Q: The target is the Nitrosopumilus output domain-containing protein from a Thermoprotei archaeon, and the binder is a 79-residue minibinder.

Target: MSVADWARLFIQAVDDALSMFGHTVKEVVLFYAKTKYGINETEIPFKLELFEDCLYEIFGEASKIIVRQIIEKFSERAEFRVKVERLCDLSRFMEDFPYPP

Starting binder: NEEEEEEEEELGGLSEEEREEARKVLKLFRILDEIKRKGRVSDEQRRQLDEILKYFVRVFGEDDRRTIFRKRLVREAIQ

In silico complex, binder last:
């Protein structure tokens, strides 16, 4: 699986996870990420630390639930278990391991 | 795995103050979603949104980025 393939699956996982909380939640997250953090949706896989900060600004401590759902949806789409707690840790996983372990 | 157990219990680790903020934020988004689906804002919804925004002003201050952002979301939803 290439970096581009992982990035595409991750963007889909973000969409899946945010949609669980409602249409308005997804639209607000994507709008706020773009306008306040300079993150377009296609850039999220490459700016995970900033995106995680964005989620915290919106949801506070509830952002931990959203992060967990993103990682779970990504694991499902990638068809292997990704065991990380933070989105920034996932960024290192994708750079260091282009294939699932 | 201990890491999976910690993730499942993270909600349980929040203080009462942190849970209260989370409830207000989630309630805000639930009301905004209802407004979008119905295409109209009721007087009750306006009152609830006002109460929620006053909470954020009191807790974070009027100039806090989170307060400003959440006020903007409400303004755009009720036009």
């Amino acid at each position: 699986m290439s970096v581009a393939d992982w990035a595409r699956l991750f963007i889909q996982a973000v969409d899946d996870a945010l949609s669980m909380f409602g249409h308005t939640v997804k639209e607000v997250v994507l709008f706020y990420a773009k306008t306040k953090y300079g993150i377009n949706e296609t850039e999220i896989p490459f700016k995970l630390e900033l995106f995680e900060d964005c989620l915290y600004e919106i949801f506070g401590e509830a952002s931990k639930i959203i992060v967990r759902q993103i990682i779970e949806k990504f694991s499902e789409r990638a068809e292997f278990r990704v065991k990380v707690e933070r989105l920034c840790d996932l960024s290192r996983f994708m750079e260091d391991f282009p294939y699932p372990p | 795995n201990e890491e999976e157990e910690e993730e499942e219990e993270e909600l349980g680790g929040l203080s009462e103050e942190e849970r209260e903020e989370a409830r207000k934020v989630l309630k805000l988004f639930r009301i905004l979603d209802e407004i979008k689906r119905k295409g109209r804002v009721s007087d009750e919804q306006r009152r609830q949104l006002d109460e929620i925004l006053k909470y954020f002003v009191r807790v974070f201050g009027e100039d806090d980025r989170r307060t400003i952002f959440r006020k903007r979301l409400v303004r755009e939803a009720i036009q």

Where do they meet?

A: Mainly on two largely helical stretches of the target, F21 to Y32 and E57 to R68. The binder's first helix lays V25 and F29 against target F59, hydrogen-bonds to target T24 through D33, and pairs K36 with target E27. Its third helix reaches target V28, Y32 and I58. All structures and binding effects here come from prediction, not measurement.

Q: Does L to I at binder position 32 weaken predicted binding?

A: No, it strengthens it. Both side chains rest on target T24 from the first helix, and binder L14 now meets target I65. The branched isoleucine may fit a little differently, though the local contacts show no clear cause. This mutant becomes the parent sequence.

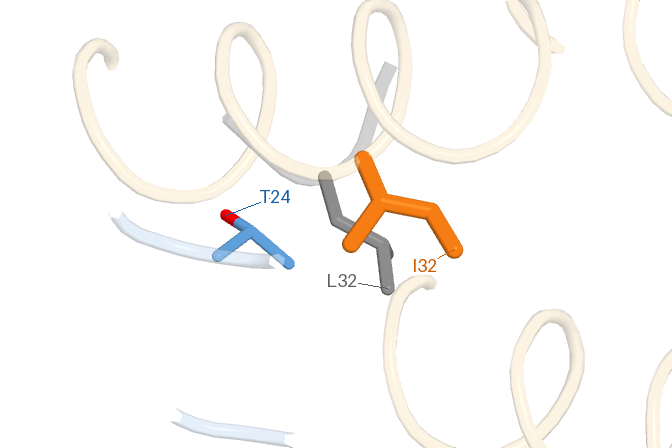
L to I at position 32 beside target T24, with the old side chain gray, the new one orange and target residues blue. Each close-up shows one of several predicted models, with close polar atoms joined by dashes; the discussion ignores those that don't recur across predictions.

Q: Say whether E to T at position 8 hurts or helps modelled binding.

A: It hurts. E8, in the binder's opening loop, has no lasting target contact, and the mutant cannot be placed reliably, so contacts offer no explanation. The parent sequence stays.

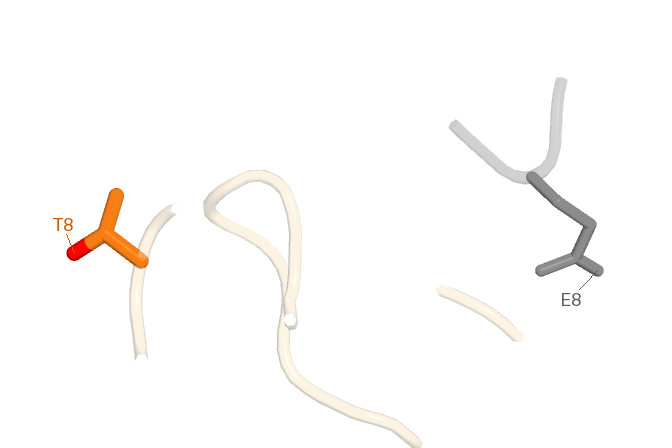
E to T at position 8, laid onto the parent's pose, with no target residue close enough to draw.

Q: Is predicted binding worse or better with L to F at position 26?

A: Much worse. L26, in the first helix, lies against target F21, while the mutant has no dependable pose. The larger ring may be hard to accommodate in this parent, which keeps its leucine.

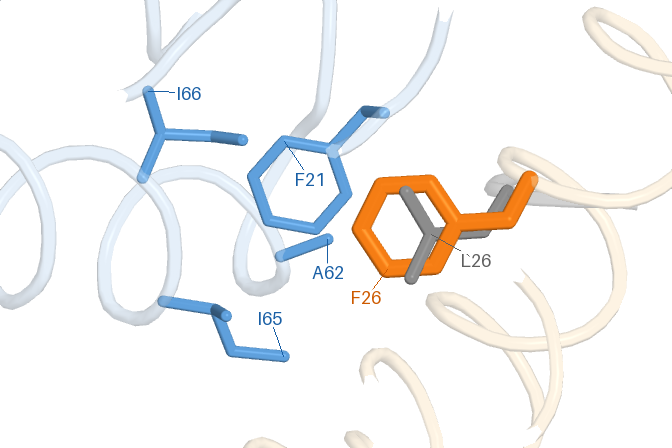
L to F at position 26, with target F21, A62, I65 and I66.

Q: Does R to Y at position 70 make for a weaker binder in the models?

A: Yes, weaker, so it is set aside. From the third helix, R70 hydrogen-bonds to the backbone of target F59, whereas tyrosine bonds to that of I58. Binder D33 gains contacts with target G22 and H23, but binder F69 loses target I58, perhaps because the neighboring rings compete for room.

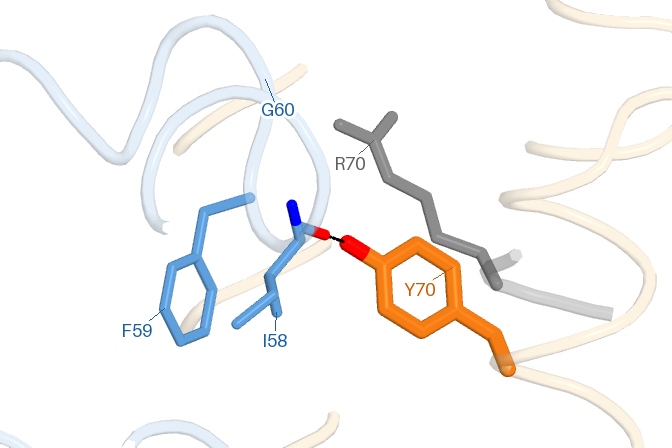
R to Y at position 70, with target I58, F59 and G60.

Q: Do E to V at position 4, E to T at 8 and L to Q at 11 together hurt or help predicted binding?

A: They hurt, and are dropped. Of these loop residues, only L11 steadily touches the target, at I65. Polar glutamine could suit that greasy spot less well, but the pose is uncertain and the three effects cannot be separated.

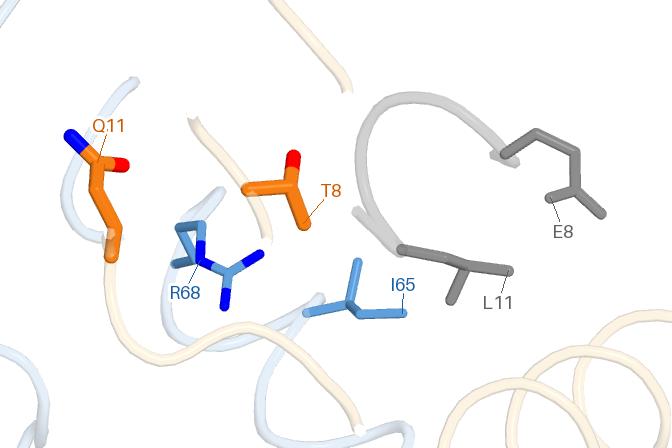
L to Q at position 11 and E to T at 8, laid onto the parent's pose, with target I65 and R68.

Q: Is computed binding worse or better with F to L at position 69?

A: Better. Leucine keeps the third helix's contacts with target Y32 and I58, suggesting that a smaller hydrophobic side chain is enough. Binder L26 gains target A62, although binder L14 leaves target I65 and binder E18 loses its salt bridge to target K64. This is the new parent sequence.

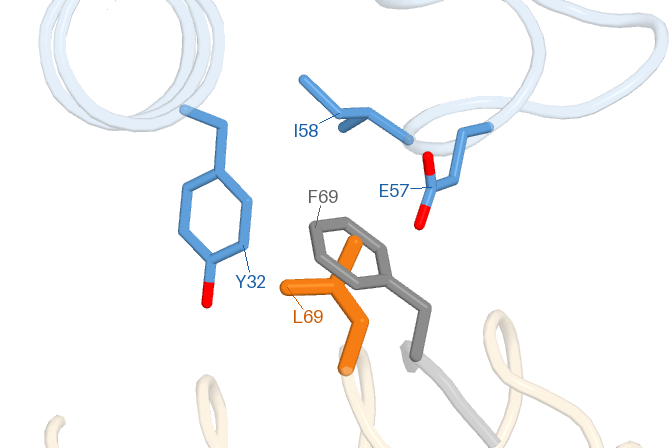
F to L at position 69, with target Y32, E57 and I58.

Q: Does E to V at position 4 alone weaken predicted binding?

A: Yes, greatly, and the parent stands. This loop glutamate has no steady partner on the target and the mutant gives no trustworthy pose, so the cause is unclear.

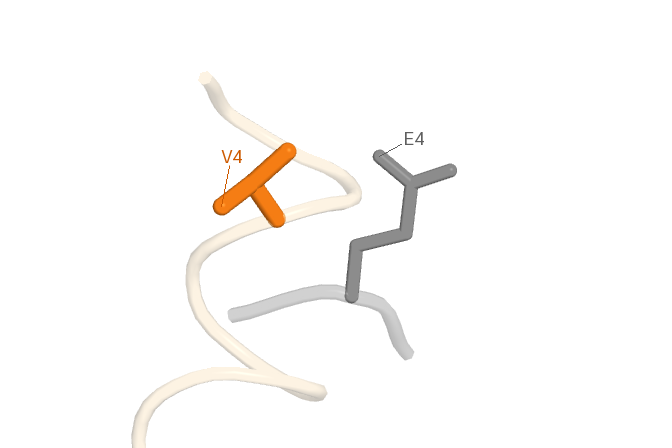
E to V at position 4, with no target residue close enough to draw.

Q: Say whether N to S at position 1 with E to T at 8 hurts or helps modelled binding.

A: It hurts badly, and neither is kept. Neither original loop residue holds the target, yet the mutant has no reliable placement. Contacts do not account for this.

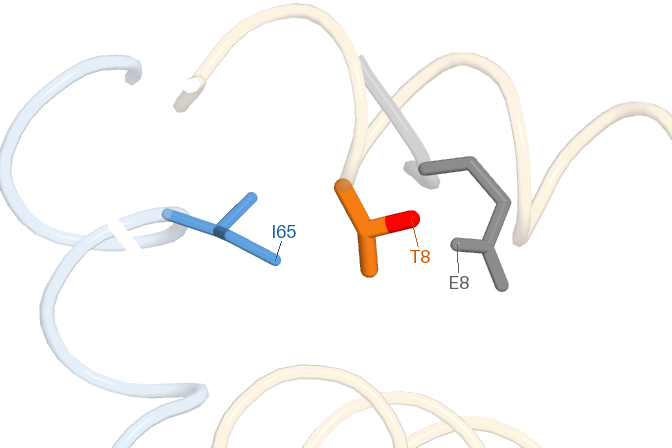
E to T at position 8, with target I65.

Q: Is predicted binding worse or better with L to Q at position 11 and L to F at 26?

A: Worse. Position 11 has no steady contact before or after. Position 26 goes from touching target A62 to touching F21, F59, A62, I65 and I66, so more contacts do not guarantee a gain. The parent is unchanged.

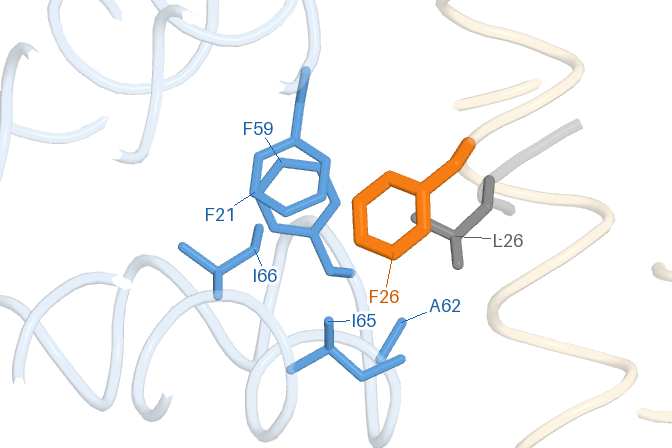
L to F at position 26, with target F21, F59, A62, I65 and I66.

Q: Does L to F at position 26 with R to Y at 70 weaken predicted binding?

A: No, it makes it far stronger. F26 extends from target A62 into the hydrophobic patch of F21, I65 and I66. Where R70 only grazes target E57 to G60, Y70 hydrogen-bonds to the I58 backbone. Binder L14 regains target I65 and binder R66 engages target I58 and F59, while binder F29 loses I58.

Each replacement loses alone in the earlier parent carrying F69, so they may depend on each other, on L69, or both. The pair is carried forward.

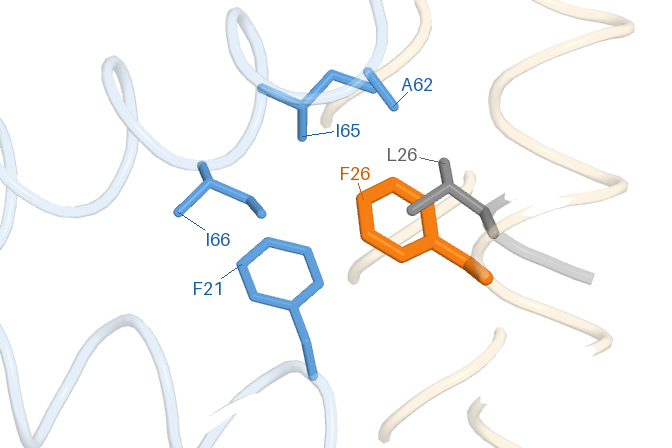
L to F at position 26, with target F21, A62, I65 and I66.

Q: Does E to R at position 6 hurt or help computed binding?

A: Neither, so E6 stays. It touches target M20 from the loop, and arginine finds no regular partner, suggesting that this contact matters little.

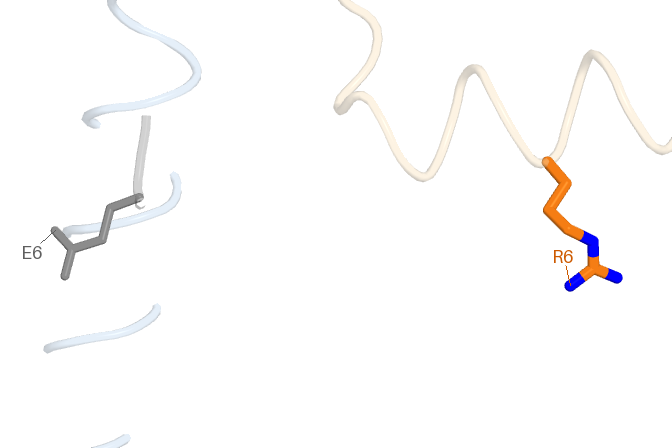
E to R at position 6, the old binder laid onto the new pose, with no target residue close enough to draw.

Q: Is predicted binding worse or better with D to N at position 33?

A: Much worse. D33 hydrogen-bonds to the target's H23 and T24 backbone and to the T24 side chain. These residues begin a helix, where exposed backbone NH groups welcome a negative charge. Asparagine is similar in size but neutral, and gives no reliable pose, so the charge probably matters. D33 is retained.

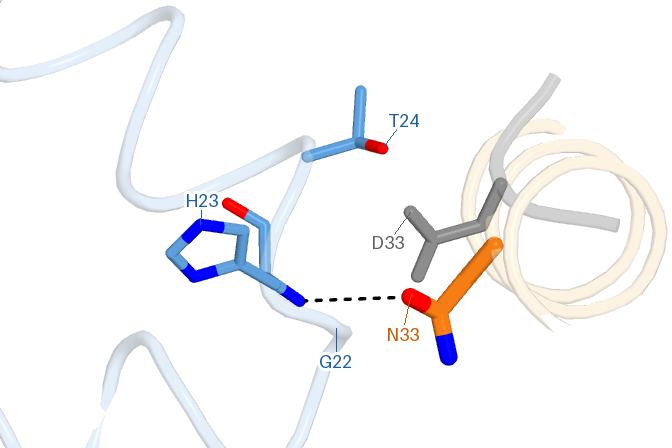
D to N at position 33, with target G22, H23 and T24.

Q: Does Y to G at position 70 weaken modelled binding?

A: Yes, sharply, so Y70 remains. Glycine has no side chain to reach the target's I58 backbone and tends to loosen helices. Either could explain why the pose becomes uncertain.

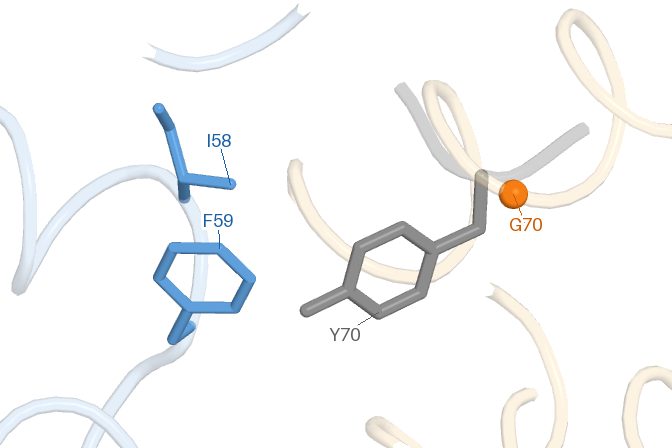
Y to G at position 70, with target I58 and F59.

Q: Say whether D to Q at position 33 with R to V at 66 hurts or helps predicted binding.

A: It hurts greatly, and both are dropped. Glutamine removes the charge beside target H23 and T24. R66, in the third helix, lies along target E57 to G60 and bonds to the F59 backbone, which valine's side chain cannot do. No dependable pose emerges, and either replacement could be responsible.

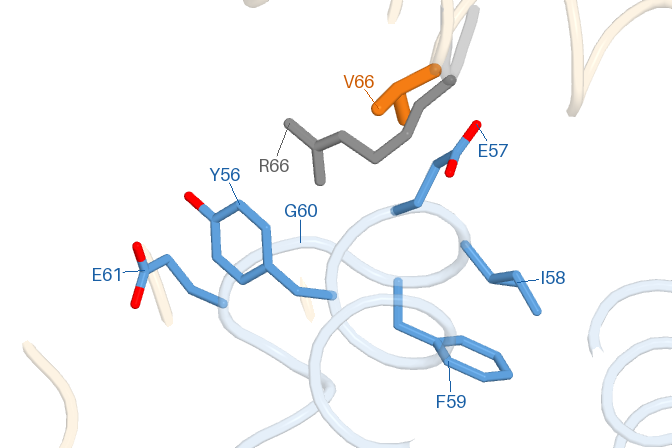
R to V at position 66, laid onto the parent's pose, with target Y56 to E61.

Q: Is computed binding worse or better with D to R at position 33?

A: Far worse, with no credible pose. A long, positive side chain replaces the short acceptor at target H23 and T24, which again suggests a need for aspartate. The parent stands.

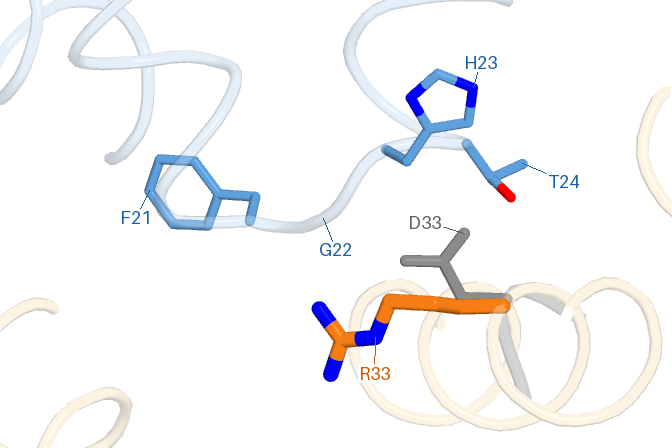
D to R at position 33, laid onto the parent's pose, with target F21 to T24.

Q: Do E to P at position 21 and A to F at 22 weaken predicted binding?

A: Yes, severely, and the pair is discarded. In the first helix, proline gives up E21's hydrogen bond to the target's E61 backbone. F22 keeps alanine's contact with target A62 and adds I65, but binder F26 loses I65, and binder L14 and E18 lose target K64 and E61 respectively. The ring may be crowding its neighbors.

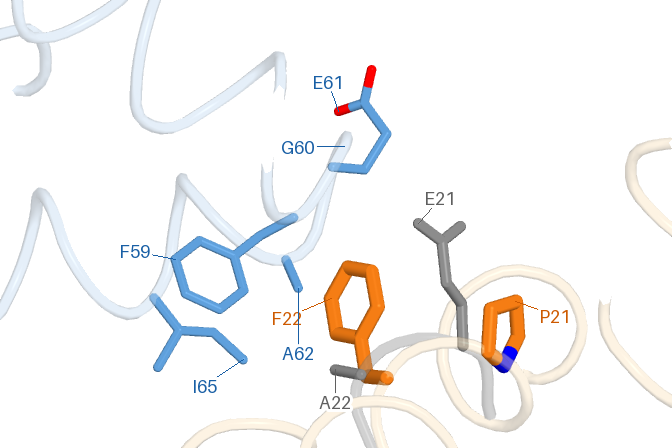
A to F at position 22 and E to P at 21, with target F59 to A62 and I65.

Q: Do E to V at position 4, E to T at 8 and E to P at 21 together hurt or help modelled binding?

A: They help, and all three enter the parent sequence. None of the new residues steadily touches the target. The bond from position 21 to target E61 disappears and binder R66 leaves target F59, while the backbone of binder G12 gains a hydrogen bond to target R68.

Removing three negative charges might ease the approach to target E57 and E61, but the two loop replacements each lose alone in earlier parents, so the cause is unsettled. Proline's tolerance here casts suspicion on F22 in the previous mutant.

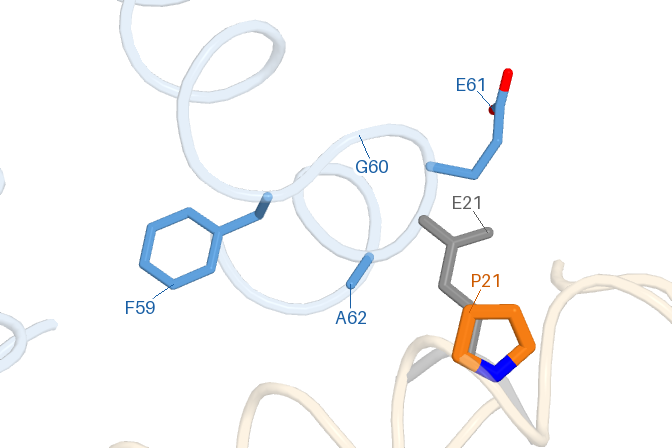
E to P at position 21, with target F59 to A62.

Q: Is predicted binding worse or better with E to A at position 7, V to A at 59 and D to H at 64?

A: Neither; it is about the same, and the parent stays. Loop residue A7 gains a contact with target Q69, while positions 59, in the second helix, and 64, in a loop, remain without steady partners. Gains elsewhere, such as binder L11 on target I65, may offset losses such as binder L73 on target V28.

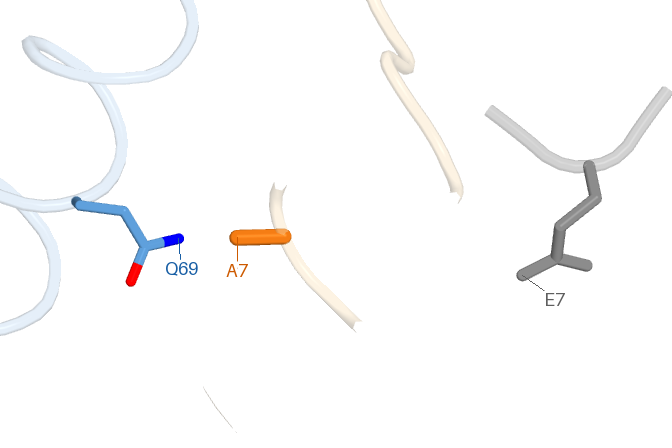
E to A at position 7, the old binder laid onto the new pose, with target Q69.

Q: Which design comes out best?

A: The one carrying V4, T8, P21, F26, I32, L69 and Y70. It is predicted to bind far better than the start, with a confidently modelled interface.

Final binder: NEEVEEETEELGGLSEEEREPARKVFKLFRIIDEIKRKGRVSDEQRRQLDEILKYFVRVFGEDDRRTILYKRLVREAIQ

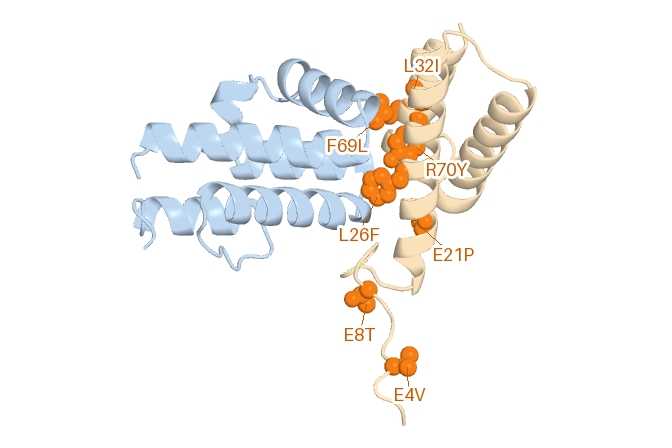
The final complex, with the target pale blue, the binder pale orange and side chains that differ from the start as orange spheres.

Q: What does this target want from a binder?

A: The predictions favor a hydrophobic center with polar anchors. Binder V25 and F29 cover target F59, I32 rests on target T24, and L69 and L73 meet target Y32, I58 and V28. F26 fills the patch around target F21 and I65, but pays off only alongside Y70 in a binder with L69.

The clearest polar preference is aspartate at binder position 33, facing target H23 and T24. Binder Y70 bonds to the target's I58 backbone, and binder K36 and R65 form salt bridges with target E27 and E57, though those two are never varied.

The predictions argue against neutral or positive residues at binder position 33, glycine at 70 and probably bulk at 22. Replacements in the opening loop depend on context and are best judged in combination.